Student: What is the starting design, and how does it sit on its target?

The target, a thioesterase from Marinoscillum: MIPIQYIEEIKVSAGDLDELHHVNNVVYLKWVQLVAENHWRSAVSQTLQNQYIWVVLSHFIQYHKSAVLDDHLTLLTYVGEFEGVRSIRYVKIKRGTELIAEAKTEWCMLDAVTKRPKRVTDEVSQWFFKT

The starting design, a 90-residue minibinder: SSSDDFEEQLKEVLKEILEDALKKIKKMKDTIKPDSTGVWVYHVLLYDEDDDEWKQVIIEVHVKRNPEDPDVLDIKVYVNGEKIAEFELR

Predicted structure:
């Protein structure tokens, strides 16, 4: 099974910067979460979006290079696997061909009403892989 | 009920998270590039009885190769942005 990739482009703005004029490391995690959320919303029906929500359990992020004001960045994401109530998602943040940062995020799926963890089935997972 | 109870919960969670992080670090040691910093970030919700609310705690474990010995990793641990520990791992 081949993961379906989702791509989003952003431009670094002044609000993203720290006092050294580099993108604040916390902002990279905001982008990681945002692109994952946008992929979810693009991939599944409104019905599924109403039934399930996702919460972050952990990130592993590597900061390779700094981004600066007006940099044009590509956010590439995909789900690598689903296991039980969890998914492992990858995000790569690039400037052209240059890898700026990369993340591996463990997410947990919850029932949107009860907030209890729910097992990921083909109902959900099918939308994240090519057949 | 008290701030001491919240701190005890936090201490227990920190121990569990650090054990998990160290296990993951050992498995991924070879994938951490020499000039990069790896960061494990954990999102934890703890109930504060004094405020009757759930509070989010962010725990970060920062990993970087020791510049003088590539078989050694320098570990820094932060809670809500405050460094609370620093040590080496072989």
């Amino acid at each position: 099974m081949i993961p379906i990739q989702y791509i989003e482009e952003i431009k670094v703005s002044a609000g993203d910067l720290d006092e050294l004029h580099h993108v604040n490391n916390v902002v990279y995690l905001k982008w990681v979460q945002l692109v994952a959320e946008n992929h979810w919303r693009s991939a599944v029906s409104q019905t599924l979006q109403n039934q399930y929500i996702w919460v972050v359990l952990s990130h592993f992020i590597q900061y390779h290079k700094s981004a600066v004001l007006d940099d044009h960045l590509t956010l590439l994401t995909y789900v690598g696997e689903f296991e039980g109530v969890r998914s492992i998602r990858y995000v790569k943040i690039k400037r052209g061909t240059e890898l700026i940062a990369e993340a591996k995020t463990e997410w947990c799926m919850l029932d949107a009403v009860t907030k209890r963890p729910k097992r990921v089935t083909d109902e959900v997972s099918q939308w994240f892989f090519k057949t | 009920s008290s701030s001491d109870d919240f701190e005890e919960q936090l201490k227990e969670v920190l121990k569990e998270i650090l054990e998990d992080a160290l296990k993951k670090i050992k498995k991924m040691k070879d994938t951490i590039k020499p000039d990069s910093t790896g960061v494990w970030v954990y999102h934890v919700l703890l109930y504060d009885e004094d405020d009757d609310e759930w509070k989010q705690v962010i725990i970060e474990v920062h990993v970087k190769r020791n510049p003088e010995d590539p078989d050694v990793l320098d570990i820094k641990v932060y809670v809500n942005g405050e460094k609370i520990a620093e040590f080496e791992l072989r």

Tutor: The binder's first strand pairs with a target strand, with backbone hydrogen bonds from binder T37, V39, V41 and H43 to target Y63, I61, H59 and L57, respectively. Binder M28, on the first helix, and W40 rest against target F60, while loop residues K33 and S36 meet target H64. All structures and binding outcomes here are computed, not measured.

Student: What does the binder mutation V39->I do in the first round?

Tutor: It scores below the starting design. Valine lies against target Y63, but with isoleucine the complex has no reliable predicted arrangement. The extra carbon may be hard to accommodate.

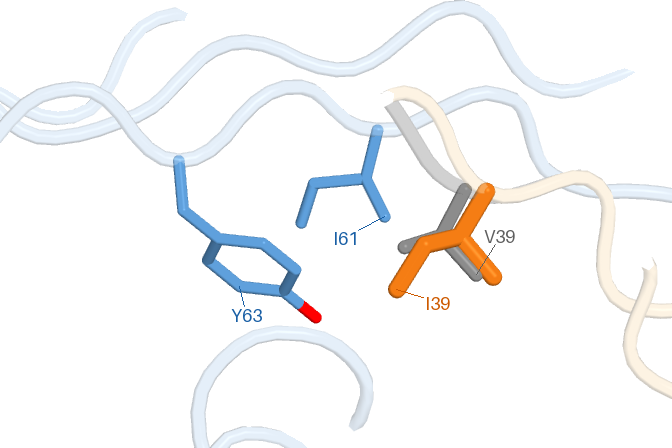
V39->I near target I61 and Y63, with the old side chain gray, the new one orange and target residues blue. The close-ups each come from a single predicted structure, whose polar contacts are dashed; some don't hold up in repeat predictions, and the text doesn't count them.

Student: What about E68->K, in a binder loop?

Tutor: Predicted binding is essentially unchanged. Neither residue touches the target consistently, which probably explains why reversing the charge matters so little.

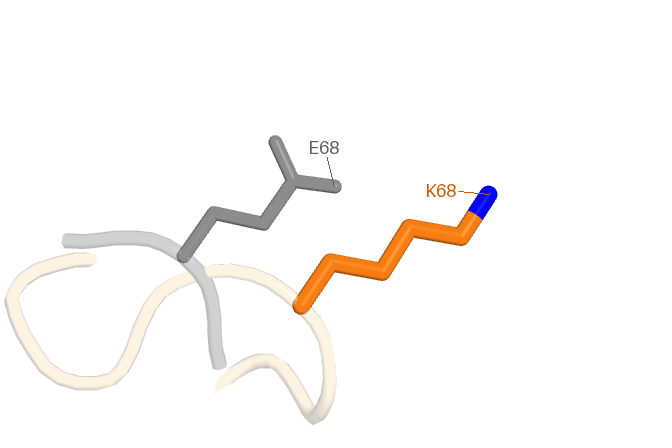
E68->K, with no target residue close enough to draw.

Student: And V41->T, in the first strand?

Tutor: Predicted binding is sharply reduced. Valine nestles against target L29 and H59, whereas threonine leaves the binder's placement uncertain. The two are similar in shape, so putting a hydroxyl beside the greasy L29 is the likely problem.

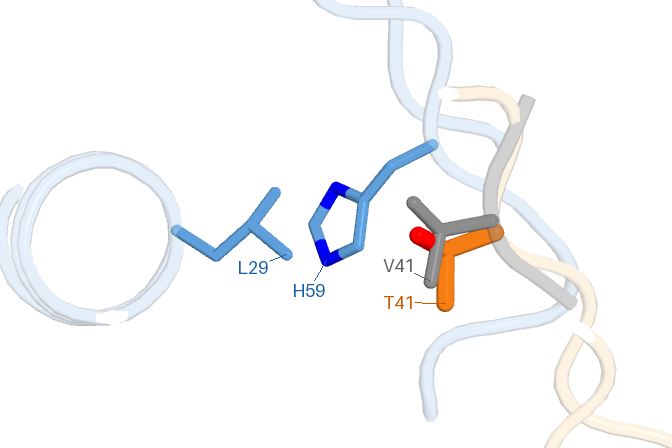
V41->T beside target L29 and H59.

Student: How does K33->H fare in the loop?

Tutor: It scores about level with the running best, still the starting design. Histidine leans on target H64, as lysine does.

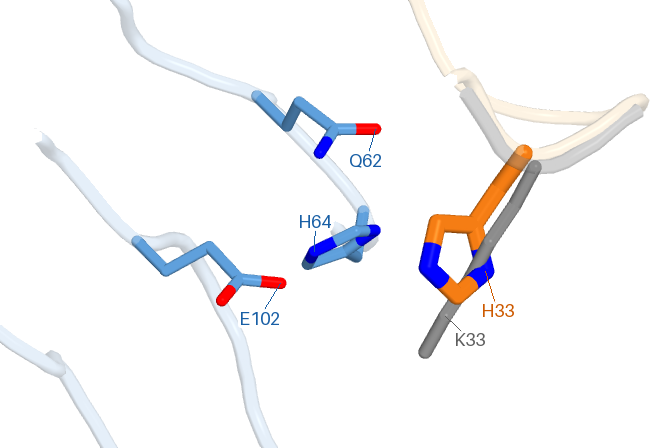
K33->H with target Q62, H64 and E102.

Student: And K33->N?

Tutor: Again, the predicted effect is neutral. Asparagine loses steady contact with target H64, suggesting that this contact contributes little.

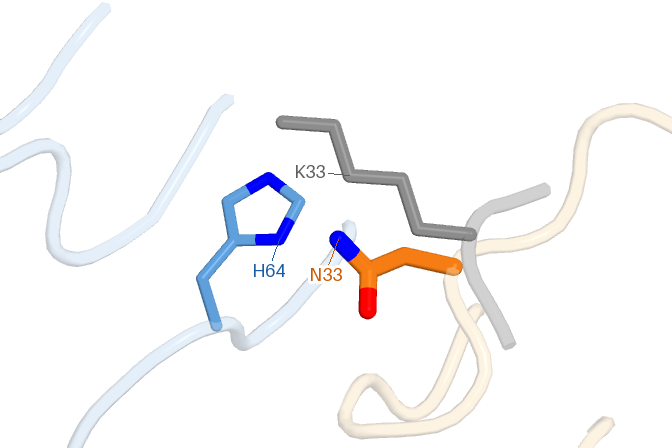
K33->N with target H64.

Student: What happens with V39->Y?

Tutor: The modelled interaction gets much weaker. Valine's fit by target I61 and Y63 gives way to a complex that cannot be placed with confidence. A large ring could plausibly push the paired strands apart.

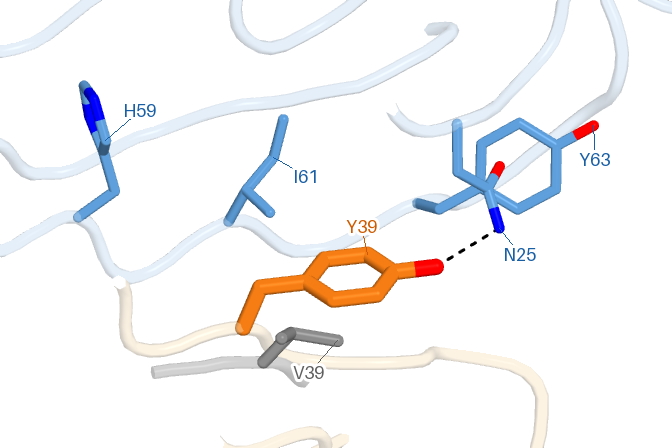
V39->Y among target N25, H59, I61 and Y63.

Student: And V39->A?

Tutor: Predicted binding is improved, making this the running best. Alanine gives up valine's contact with target Y63 but keeps the backbone bond to I61. Since both larger residues do worse, I infer that space is tight and a small side chain lets the strands settle together.

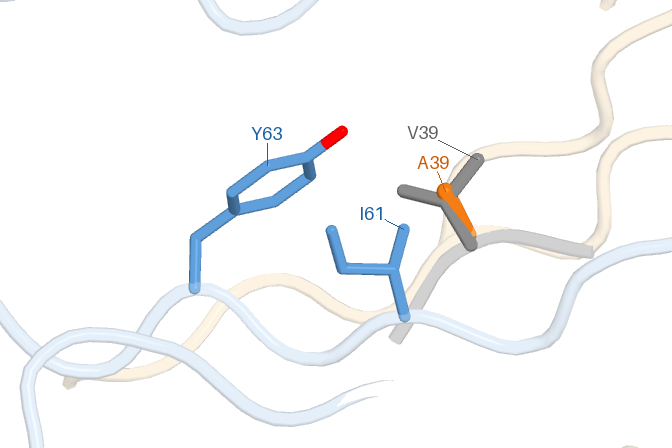
V39->A near target I61 and Y63.

Student: What comes of S36->V together with H43->Y?

Tutor: The pair scores above the running best, and both are carried forward. In the loop, valine keeps touching target H64 but loses serine's hydrogen bond to it. On the strand, tyrosine retains histidine's contact with target V56 and backbone bond to L57. Its longer side chain also lies against L57 and H59 and hydrogen-bonds to Q33 on a target helix. Either mutation, or both, could account for the gain.

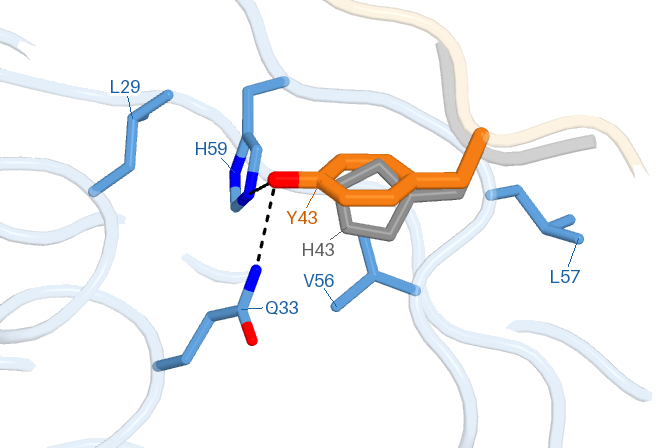
H43->Y with target L29, Q33, V56, L57 and H59.

Student: What does A39->K do?

Tutor: The predicted effect is strongly negative, so alanine stays. Lysine keeps the backbone bond, presses against target I61 and Y63, and hydrogen-bonds to Y63, while binder T37 loses its side-chain contact with that ring. Added contacts need not help: a long, charged residue may crowd this spot and disturb its neighbours.

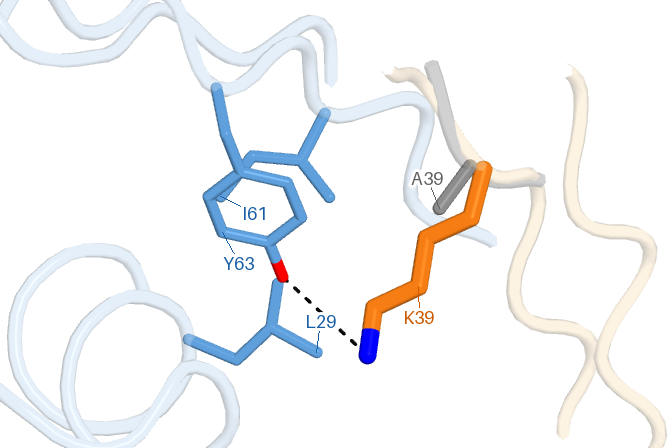
A39->K with target L29, I61 and Y63.

Student: How about V41->I?

Tutor: Predicted binding stays about the same, and valine is kept. Isoleucine preserves the contacts with target L29 and H59, although binder Y43 loses its hydrogen bond to target Q33. This position seems to accept a slightly larger nonpolar residue.

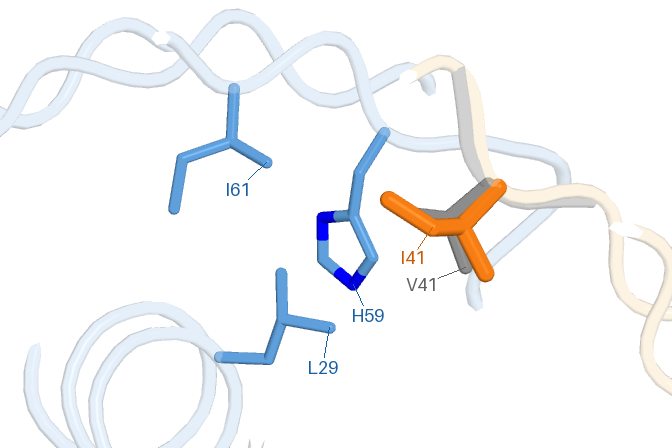
V41->I beside target L29, H59 and I61.

Student: And M28->E, on the helix?

Tutor: Predicted binding is weaker. Methionine rests on target F60, which glutamate only grazes. A charged carboxylate is probably a poor replacement for a nonpolar chain covering an aromatic ring.

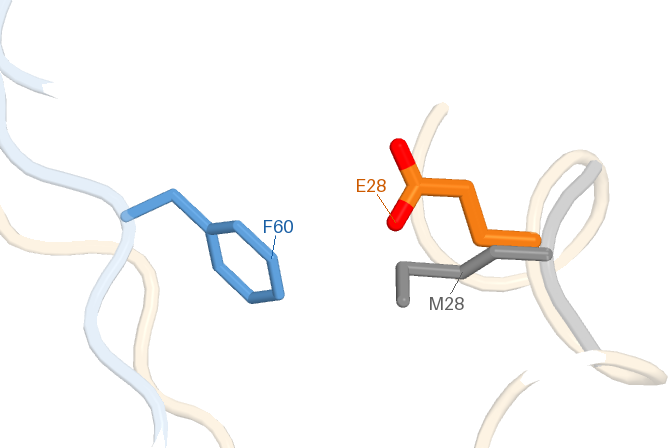
M28->E near target F60.

Student: What is the effect of V36->A?

Tutor: It scores far below the running best. Valine sits against target H64, while alanine hardly reaches H64 or Y63. That suggests the loop needs enough bulk here to meet the target, though it does not tell us how valine alone compares with the original serine.

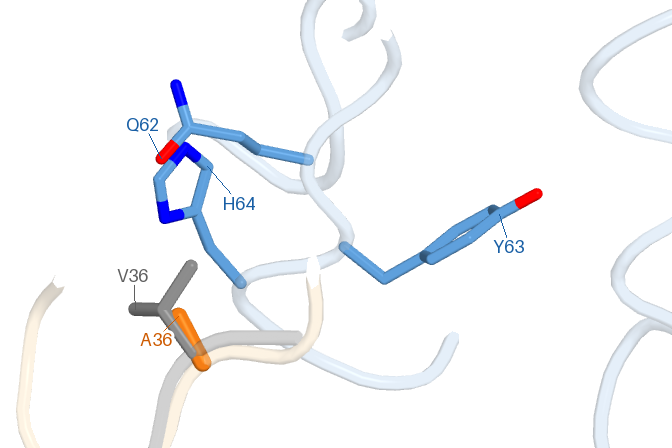
V36->A with target Q62, Y63 and H64.

Student: What about M28->I?

Tutor: Predicted binding is effectively unchanged, so methionine remains. Isoleucine also covers target F60. Taken with the glutamate result, this suggests that nonpolar character matters more than exact shape.

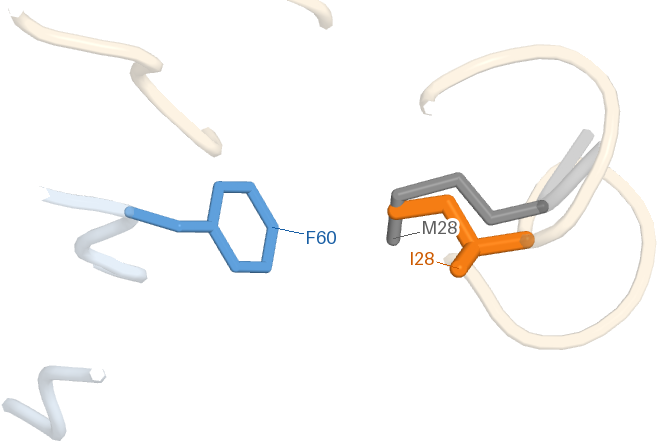
M28->I near target F60.

Student: How do V41->K and Y42->V do together?

Tutor: The modelled interaction becomes far weaker. Lysine keeps the backbone bond to target H59 but loses valine's side-chain contacts with L29 and H59. Position 42 still touches target S58. Elsewhere, binder T37 no longer rests against target Y63, and binder Y43 loses its bond to target Q33. A charge at 41 is a reasonable suspect, given the threonine result, but the two mutations cannot be separated.

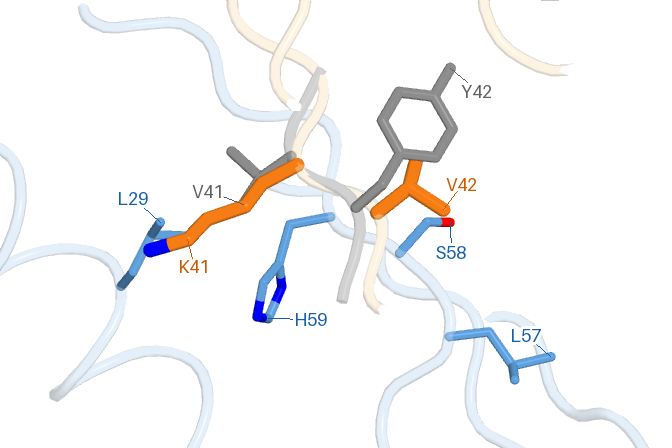
V41->K and Y42->V with target L29, L57, S58 and H59.

Student: And T37->L, early in the strand?

Tutor: The predicted effect is positive, and leucine joins the running best. Both residues make a backbone bond to target Y63 and lie against it, so the contacts alone do not explain the gain. A larger, wholly nonpolar side chain may cover the ring better.

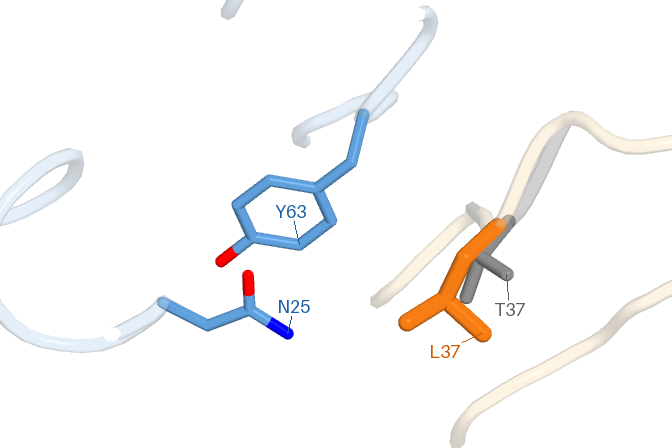
T37->L with target N25 and Y63.

Student: What does Y42->F change?

Tutor: It scores much like the running best, so tyrosine stays. Either ring touches target S58, and the hydroxyl appears dispensable.

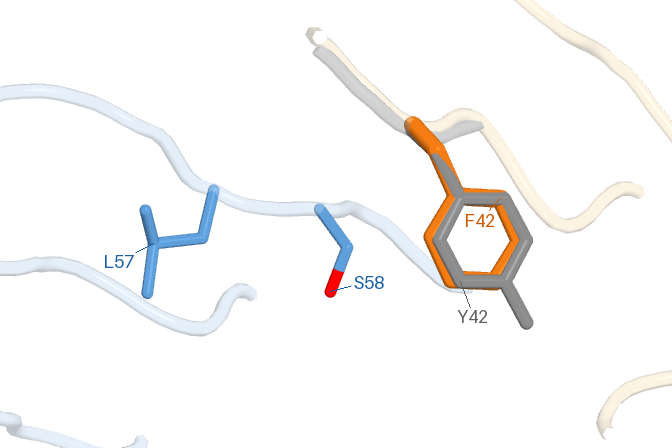
Y42->F beside target L57 and S58.

Student: What about G38->V?

Tutor: The modelled interaction gets stronger, and valine is carried forward. Glycine only brushes target F60, I61 and Q62, whereas valine settles against F60 and Q62. It probably fills an empty space, and its branched side chain also suits a strand better than flexible glycine does.

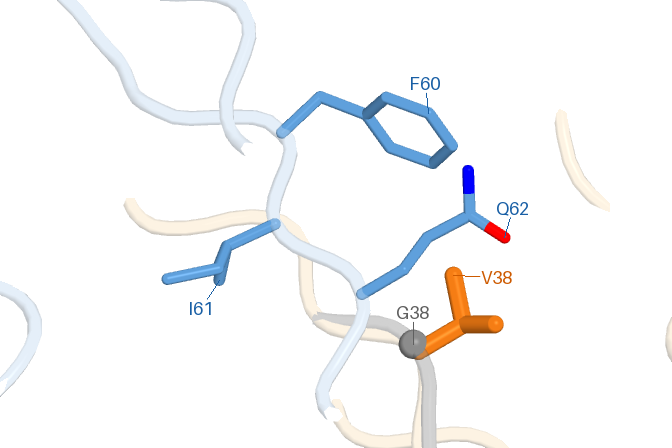
G38->V with target F60, I61 and Q62.

Student: And D35->G combined with V41->I?

Tutor: Predicted binding is about unchanged, so neither is kept. Binder loop position 35 merely skims target Y63 and H64 with either residue. Isoleucine again holds the contacts with target L29 and H59, and binder Y43 again loses its bond to target Q33.

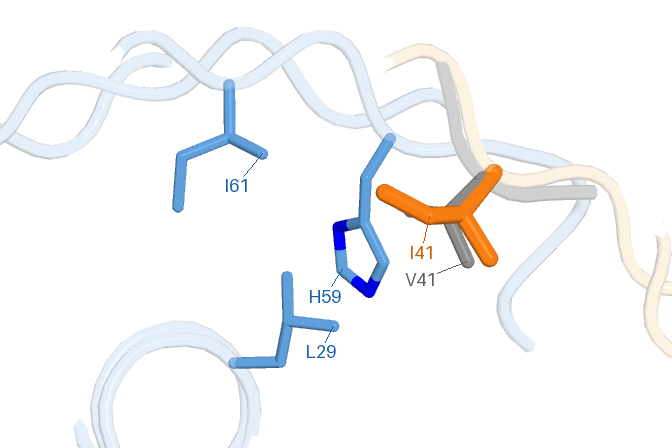
V41->I with target L29, H59 and I61.

Student: Which design is best overall?

Tutor: The one carrying S36->V, T37->L, G38->V, V39->A and H43->Y. Its predicted binding is far stronger than the starting design's, and its interface is modelled with confidence.

Its sequence is: SSSDDFEEQLKEVLKEILEDALKKIKKMKDTIKPDVLVAWVYYVLLYDEDDDEWKQVIIEVHVKRNPEDPDVLDIKVYVNGEKIAEFELR

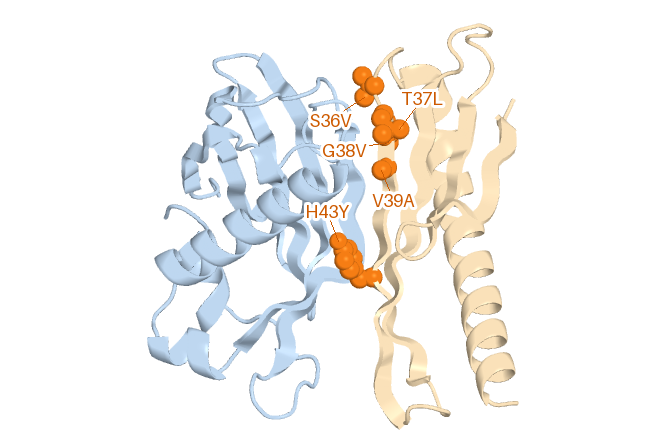
The final complex, with the target pale blue, the binder pale orange and side chains that differ from the start as orange spheres.

Student: So what does this target want from a binder?

Tutor: The predictions favor a strand whose backbone pairs with target L57, H59, I61 and Y63, with side chains sized to each site. On the binder, they favor leucine at 37 against target Y63, a small alanine at 39 opposite target I61, and valine or isoleucine at 41 against target L29 and H59. Target F60 is best served by nonpolar cover, from binder V38, W40 and methionine or isoleucine at 28.

At the strand's ends, the favored design has V36 against target H64, and Y43 lying along target V56, L57 and H59 while hydrogen-bonding to Q33 and H59, though those two residues arrive together. Binder positions 33 and 68 tolerate the changes tried, as does 42 with phenylalanine.

The predictions argue against bulk at 39, polar residues at 41, glutamate at 28, shrinking 36 to alanine and leaving glycine at 38.